# Changes to a minibinder against an Acidithiobacillus Hsp20 protein

The target is an Hsp20/alpha crystallin family protein from Acidithiobacillus.

Target sequence: LCRILFPASLRRQSYPQVANIDVIDRDDAFILKAEIPGVEKNDLDIQVHGNQVYLGGVKQEEKTEKDANYVYRERHYGEFSRTIQLPVDINSDQVKATFKDGVLELVLPKTESAKRKRITIS

Starting binder, the first reference: SAEQEAEFKALEAEIFAAFDREYERLADRYFPGDPEGRSQLRFEFNIERNKAKFRVKIALRQQ

Predicted complex (target, then binder):
């Protein structure tokens, strides 16, 4: 759908991924931890829909560093985004998010229907 | 600054209104009676809407 709404000529290529992500599968929820250093909480956008988790935001460069005479420049700034698909649906109304020391933690509760889809083996 | 914050809030509202109008038009046109399709479209539009918001925020902070 994004390809239909936003043709390739109008889409911007994302900056290289700066977030390292772990997802832990627990009985009733997933725990997602993402390292997003140098990003302010108000510059994060976290959205959950079905089994999809979107992590986006912006890593801002300070004005004084933008015009600097760099000897090396390997840090990435600007918009970033990543979408993760989980194996089952999430109850988005009960998602809990904390962001501390550049680490985002999401508690992503599974839906009740996802819990009931267990296959019994006799 | 307070002036930059007020300018950003006004621009944010314009961006959100424009994306919401386009969402409604496409949702009504292509997903009538399809709540799942409309919900997926809303999710994708909210992502692009917020990306536009962040780009404007960057531009205003660089002034």
């Amino acid at each position: 759908l994004c390809r239909i709404l936003f043709p390739a000529s109008l889409r911007r290529q994302s900056y290289p991924q700066v977030a390292n992500i772990d997802v832990i599968d627990r009985d009733d929820a997933f725990i997602l931890k993402a390292e997003i250093p140098g990003v302010e909480k108000n510059d994060l956008d976290i959205q959950v829909h079905g089994n999809q988790v979107y992590l986006g935001g912006v890593k801002q460069e300070e004005k004084t560093e933008k015009d600097a005479n760099y000897v090396y420049r390997e840090r990435h700034y600007g918009e970033f985004s990543r979408t993760i698909q989980l194996p089952v649906d999430i109850n988005s109304d009960q998602v809990k998010a904390t962001f501390k020391d550049g680490v985002l933690e999401l508690v992503l509760p599974k839906t009740e229907s996802a819990k009931r889809k267990r296959i019994t083996i006799s | 600054s307070a002036e930059q914050e007020a300018e950003f809030k006004a621009l944010e509202a314009e961006i959100f209104a424009a994306f919401d109008r386009e969402y409604e038009r496409l949702a009504d046109r292509y997903f009538p009676g399809d709540p799942e399709g409309r919900s997926q479209l809303r999710f994708e539009f909210n992502i692009e809407r917020n990306k536009a918001k962040f780009r404007v925020k960057i531009a205003l902070r660089q002034q």

All structures and effects on binding described here are computed predictions, not measurements.

1. Changing binder phenylalanine 19 to tyrosine, lysine 51 to tryptophan and arginine 61 to phenylalanine gives a predicted loss. In the reference, Phe19 on the first helix grazes target Phe6. On the second helix, Lys51 lies against target Glu79, while Arg61 forms a salt bridge with target Glu40 and a hydrogen bond with Gln60. The candidate cannot be placed reliably on the target. Removing two positive charges near glutamates may contribute, but the changes are not tested separately.

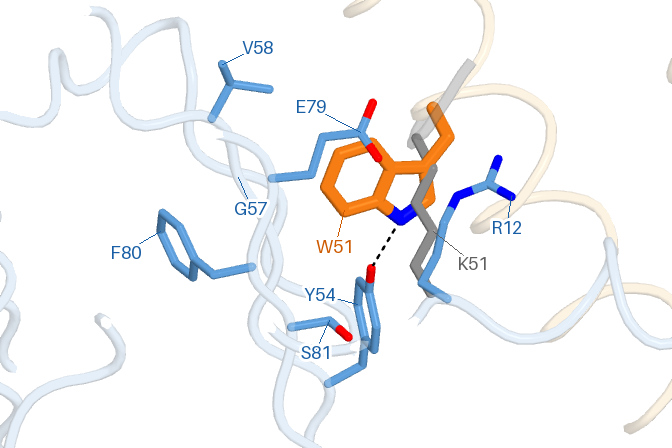
Lysine 51 to tryptophan, with the old side chain gray, the new one orange and target residues, including Arg12, Tyr54 and Glu79, blue. These views use one predicted model apiece and draw its polar contacts as dashes; only those that persist from model to model count as bonds in the text.

2. Glutamine 62 to methionine leaves predicted binding about the same. At this position near the end of the binder's second helix, both side chains only brush target Lys63 and Lys66. A new hydrogen bond appears between binder Gln40 and target His49 without evident benefit, and the change is not kept.

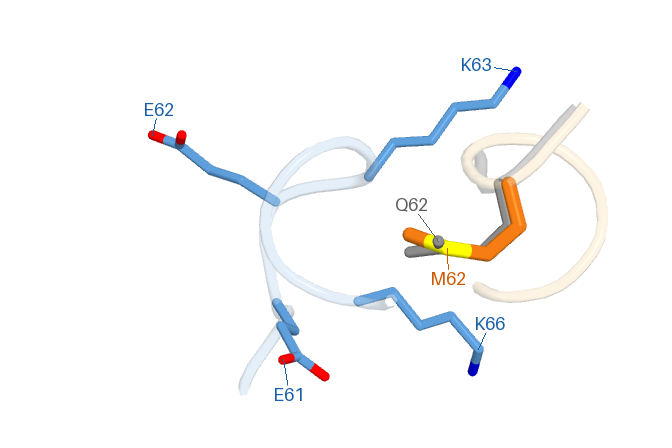
Glutamine 62 to methionine, beside target Glu61, Glu62, Lys63 and Lys66.

3. With arginine 29 changed to glutamate, the binder is predicted to bind more tightly. Neither side chain at this first-helix position keeps a stable contact with the target, so direct contacts do not explain the gain. The charge reversal might act at longer range or within the binder itself. This candidate becomes the reference.

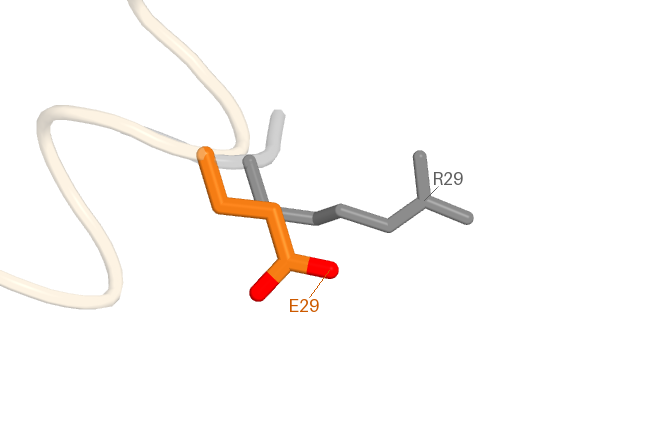
Arginine 29 to glutamate, with no target residue close enough to draw.

4. Lysine 51 to glutamate, arginine 55 to phenylalanine and arginine 61 to lysine together produce a large predicted loss. In the reference, binder Arg55 forms a salt bridge with target Glu79, Lys51 lightly touches the same residue, and Arg61 hydrogen-bonds to target Gln60. No dependable bound arrangement emerges for the candidate. Removing the salt bridge while placing a negative charge near Glu79 is a plausible cause.

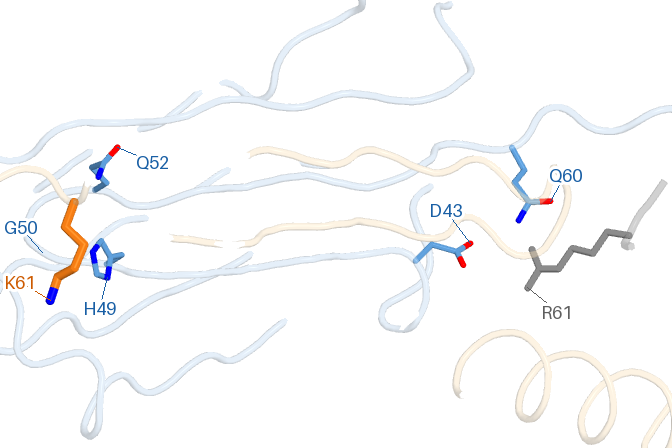
Arginine 61 to lysine, overlaid on the reference pose, with target residues including Asp43 and Gln60.

5. Changing glutamine 62 to asparagine is roughly neutral by the score. Binder Gln62 has only a glancing contact with target Lys63, and the shorter amide makes no lasting contact at all. As with methionine, the result suggests that this position contributes little. The reference stands.

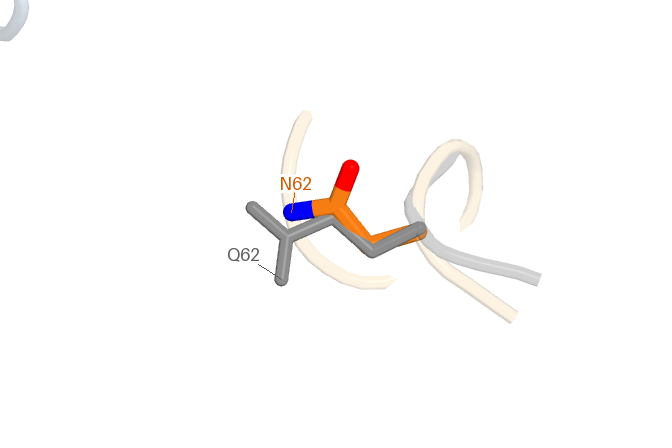
Glutamine 62 to asparagine, with the reference overlaid on the candidate's pose and no target residue in drawing range.

6. The candidate that changes glutamate 14 to arginine is predicted to bind more weakly. This position on the binder's first helix has no persistent target partner before or after, leaving the loss unexplained by contacts. Together with the opposite reversal at position 29, it hints that added positive charge on this helix is unfavorable.

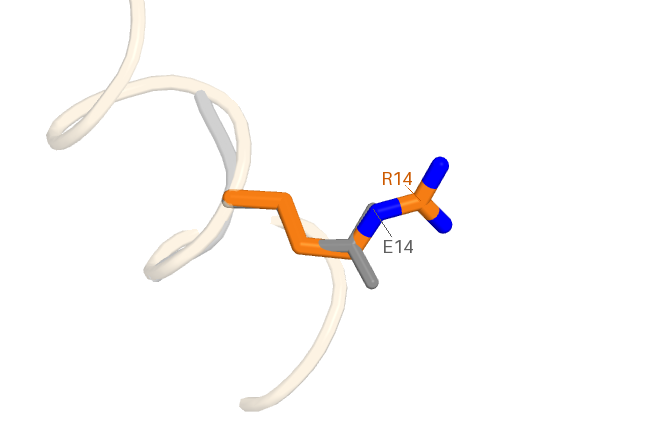
Glutamate 14 to arginine, with the reference overlaid on the candidate's pose and no target residue near enough to show.

7. A large predicted loss follows from isoleucine 47 to histidine, asparagine 50 to tyrosine and arginine 61 to tyrosine. Along the reference's second helix, Ile47 rests on target Tyr54, Asn50 hydrogen-bonds to target Asp45, and Arg61 hydrogen-bonds to target Gln60. The candidate's position on the target is uncertain. It makes a hydrophobic contact residue more polar and replaces two hydrogen-bonding side chains with bulky rings, any of which could spoil the fit.

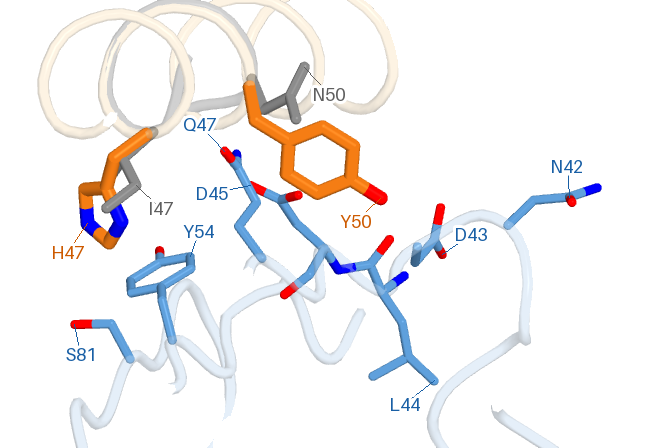
Asparagine 50 to tyrosine and isoleucine 47 to histidine, overlaid on the reference pose near target Asp45, Gln47 and Tyr54.

8. Arginine 61 to threonine has no clear effect on predicted binding and is not carried forward. Binder Arg61 lies along target Gln60 and hydrogen-bonds to it, whereas the short threonine scarcely reaches it. Arginine thus appears dispensable here. The losses in candidates 1, 4 and 7 may owe more to their other changes, although each puts a different residue at position 61.

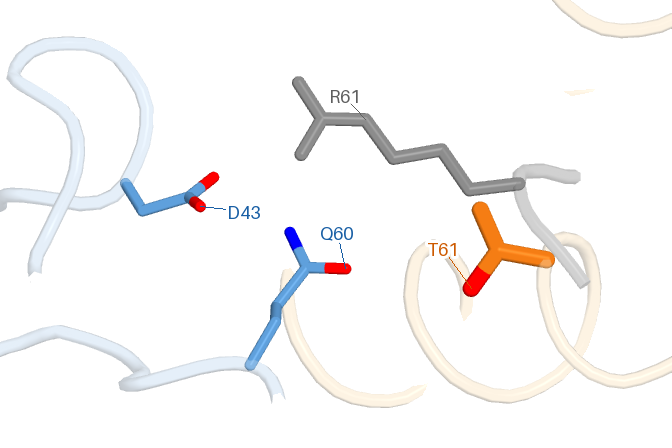
Arginine 61 to threonine, beside target Asp43 and Gln60.

9. Combining glutamine 40 to glutamate, phenylalanine 54 to tyrosine and arginine 55 to lysine gives a candidate that is far inferior by the score. In the reference, binder Gln40 hydrogen-bonds to target Gln52, and Arg55 pairs with target Glu79. Binder Phe54 sits against target Asp43, Leu44, Asp45, Gly57 and Val58. Although each change looks conservative, the candidate has no reliable placement. The added charge, the extra hydroxyl or the loss of arginine's branched head could each be responsible.

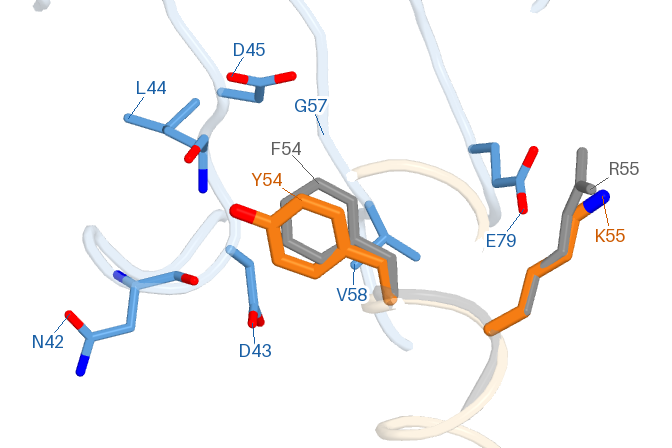
Phenylalanine 54 to tyrosine and arginine 55 to lysine, overlaid on the reference pose near target Asp43, Asp45, Val58 and Glu79.

10. Asparagine 46 to proline causes a large predicted loss. Binder Asn46, within the second helix, makes a backbone hydrogen bond to target Gln47, while the proline candidate yields no trustworthy complex. Loss of that bond may matter. Proline also lacks the amide hydrogen that a regular helix needs, so it probably distorts the helix bearing most of the contacts.

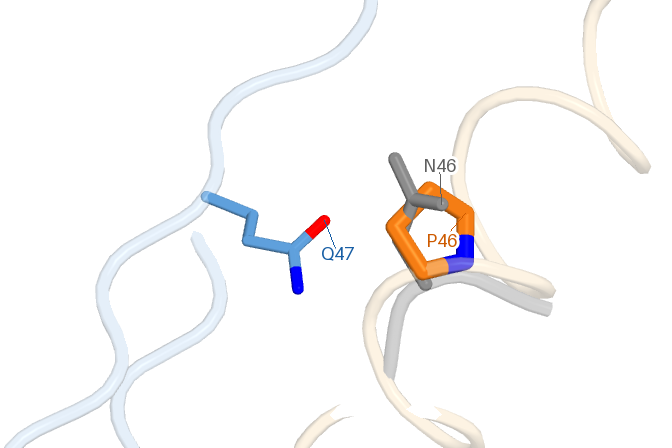
Asparagine 46 to proline, overlaid on the reference pose beside target Gln47.

11. After phenylalanine 43 is changed to glycine, the binder is predicted to bind far more weakly. The Phe43 ring extends from the second helix across target strand residues Gln47, His49, Gln52 and Tyr54. Without it, the binding arrangement is poorly defined. Glycine offers no side chain to cover this surface and may also loosen the helix.

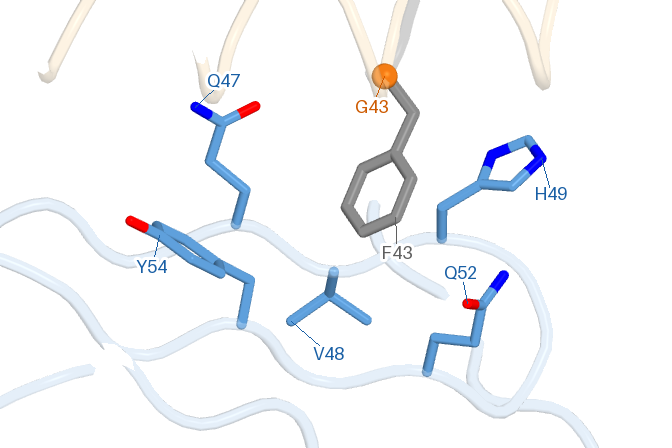
Phenylalanine 43 to glycine, overlaid on the reference pose near target Gln47, His49, Gln52 and Tyr54.

12. The change of phenylalanine 54 to histidine is inferior by the score. Binder Phe54 spans target Asp43, Leu44, Asp45, Gly57 and Val58, but His54 retains only the contact with Val58. The smaller, more polar ring seems to fill the site less well. A new contact between binder Leu26 and target Leu5 does not make up the difference.

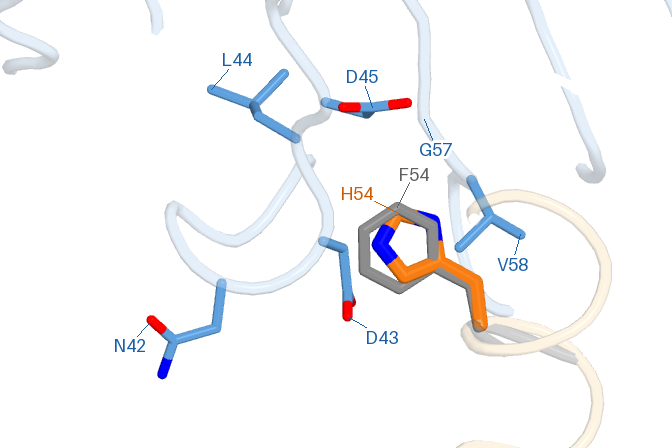
Phenylalanine 54 to histidine, with the reference overlaid on the candidate's pose near target Asp43, Asp45, Gly57 and Val58.

13. Phenylalanine 45 to leucine yields a predicted gain. This second-helix residue touches target Leu5 in the starting binder, but has no consistent target contact in either the current reference or the candidate. The contacts therefore offer no explanation, though leucine's stronger preference for helices could help. The candidate, carrying Glu29 and Leu45, becomes the reference.

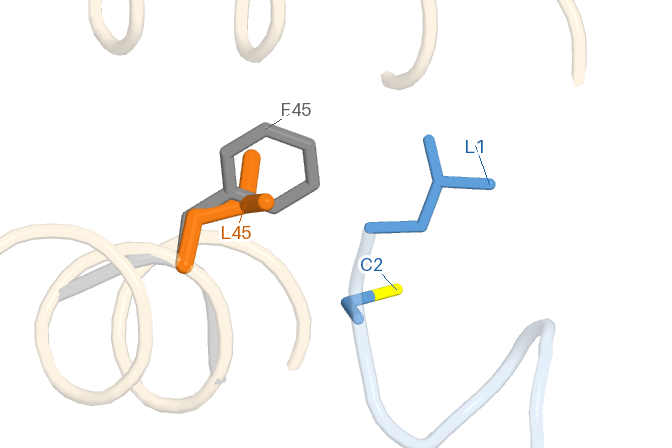
Phenylalanine 45 to leucine, with the reference overlaid on the candidate's pose near target Leu1 and Cys2.

14. Phenylalanine 43 to leucine yields a large predicted loss. The reference's ring covers target Gln47, His49, Gln52 and Tyr54, whereas the candidate cannot be positioned with confidence. Leucine is hydrophobic and suits a helix, yet it shares glycine's outcome. The site therefore seems to need the breadth or flat shape of an aromatic ring.

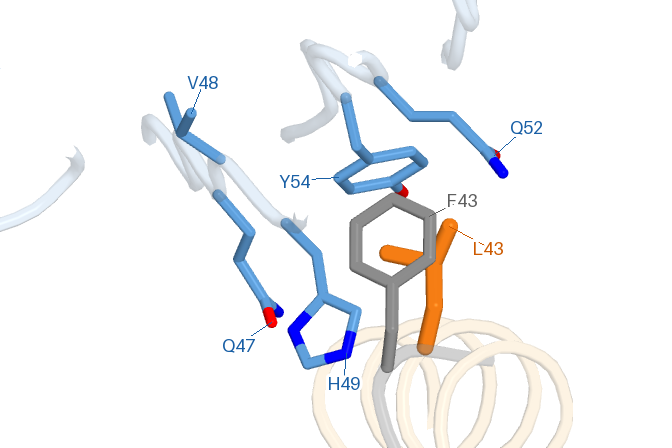
Phenylalanine 43 to leucine, beside target Gln47, Val48, His49, Gln52 and Tyr54.

15. With glutamate 44 to phenylalanine, phenylalanine 54 to histidine and arginine 55 to asparagine, the candidate is predicted to bind much more weakly. Binder Glu44 lies against target Cys2, Arg3 and Ile4 and hydrogen-bonds to the backbone of the latter two; Phe44 merely grazes target Gln52. Binder His54 again keeps only target Val58, and Asn55 loses the salt bridge to target Glu79. Histidine alone costs less in candidate 12, suggesting that the lost polar contacts add to the penalty.

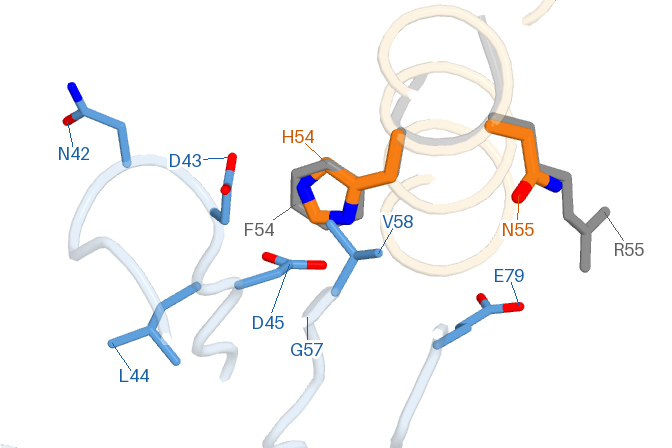
Phenylalanine 54 to histidine and arginine 55 to asparagine, near target Asp43, Asp45, Val58 and Glu79.

16. Isoleucine 58 to valine, arginine 61 to asparagine and glutamine 62 to asparagine make the candidate superior by the score. Binder Ile58 contacts target Val58, and its replacement contacts target Gln60 as well. Binder Asn61 preserves the hydrogen bond to target Gln60 but gives up a backbone bond to Lys63, while Asn62 just brushes target Lys66. Shorter side chains may let the helix end settle better, although no single change can be credited. All three are carried into the reference.

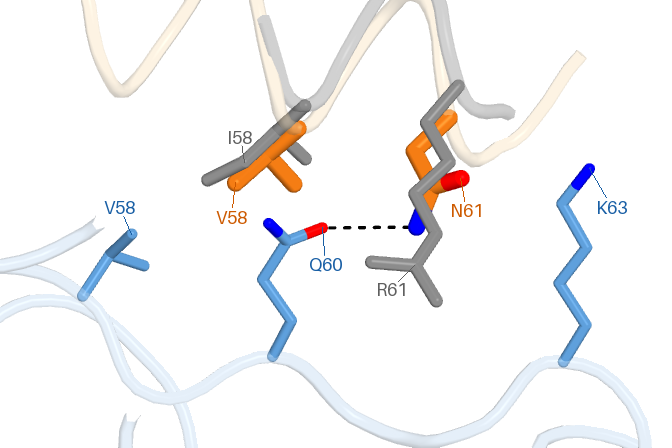
Arginine 61 to asparagine and isoleucine 58 to valine, beside target Val58, Gln60 and Lys63.

17. Changing asparagine 46 to leucine brings a large predicted loss. The backbone hydrogen bond to target Gln47 gives way to a faint contact, and binder Val58 no longer rests on target Val58, which suggests that the helix sits differently. Since both leucine and proline are costly, helix breaking alone cannot explain this position; asparagine may help maintain the geometry at Gln47.

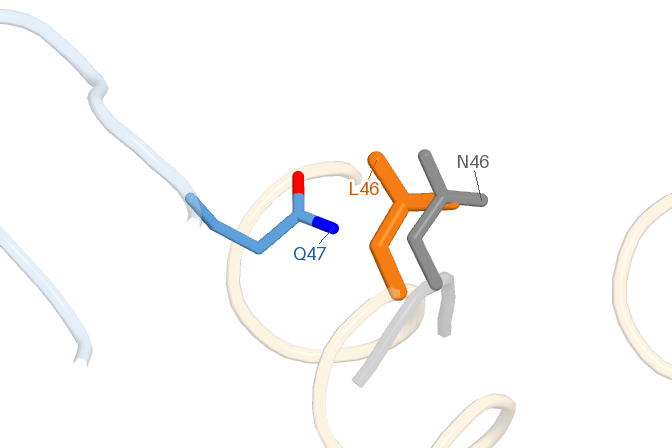
Asparagine 46 to leucine, beside target Gln47.

The best design overall is candidate 16, which is far superior to the starting binder by the score and has a confidently predicted interface. It carries arginine 29 to glutamate, phenylalanine 45 to leucine, isoleucine 58 to valine, arginine 61 to asparagine and glutamine 62 to asparagine.

Final binder sequence: SAEQEAEFKALEAEIFAAFDREYERLADEYFPGDPEGRSQLRFELNIERNKAKFRVKVALNNQ

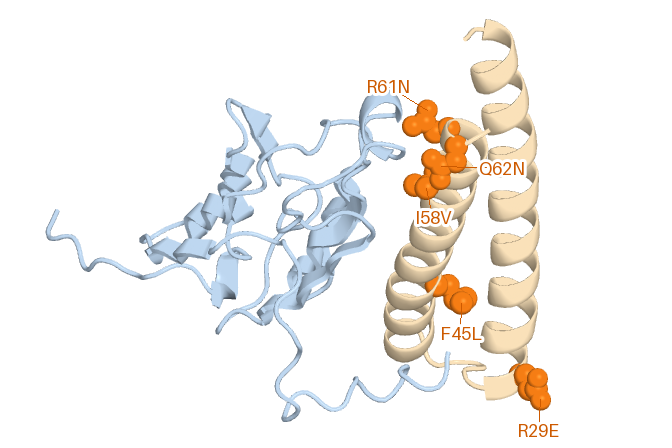
The final complex, with the target pale blue, the binder pale orange and side chains that differ from the start shown as orange spheres.

The predictions favor a binder that lays its second helix across the target's strands, with phenylalanine at positions 43 and 54 and asparagine at 46. Binder Phe43 covers target Gln47, His49, Gln52 and Tyr54, binder Phe54 fills the site around target Asp43, Asp45 and Val58, and binder Asn46 makes a backbone hydrogen bond to target Gln47. Single changes support all three choices.

Around this core, the favored binder has amides at 40 and 50 for target Gln52 and Asp45, glutamate at 44 for the backbone of target Ile4, hydrophobic isoleucine at 47 for target Tyr54, and arginine at 55 for target Glu79. These preferences are less certain because they rest on combined changes. The salt bridge from binder Lys57 to target Asp43 and the contact of binder Phe31 with target Ile4 are untested.

The helix end is more permissive, with shorter side chains at 58, 61 and 62 favored as a set. Glu29 and Leu45 also give predicted gains despite lacking stable target contacts. The predictions argue against smaller or more polar replacements for the two central phenylalanines, proline or leucine at 46, arginine at 14, and combinations that strip away the helix's charged and hydrogen-bonding contacts.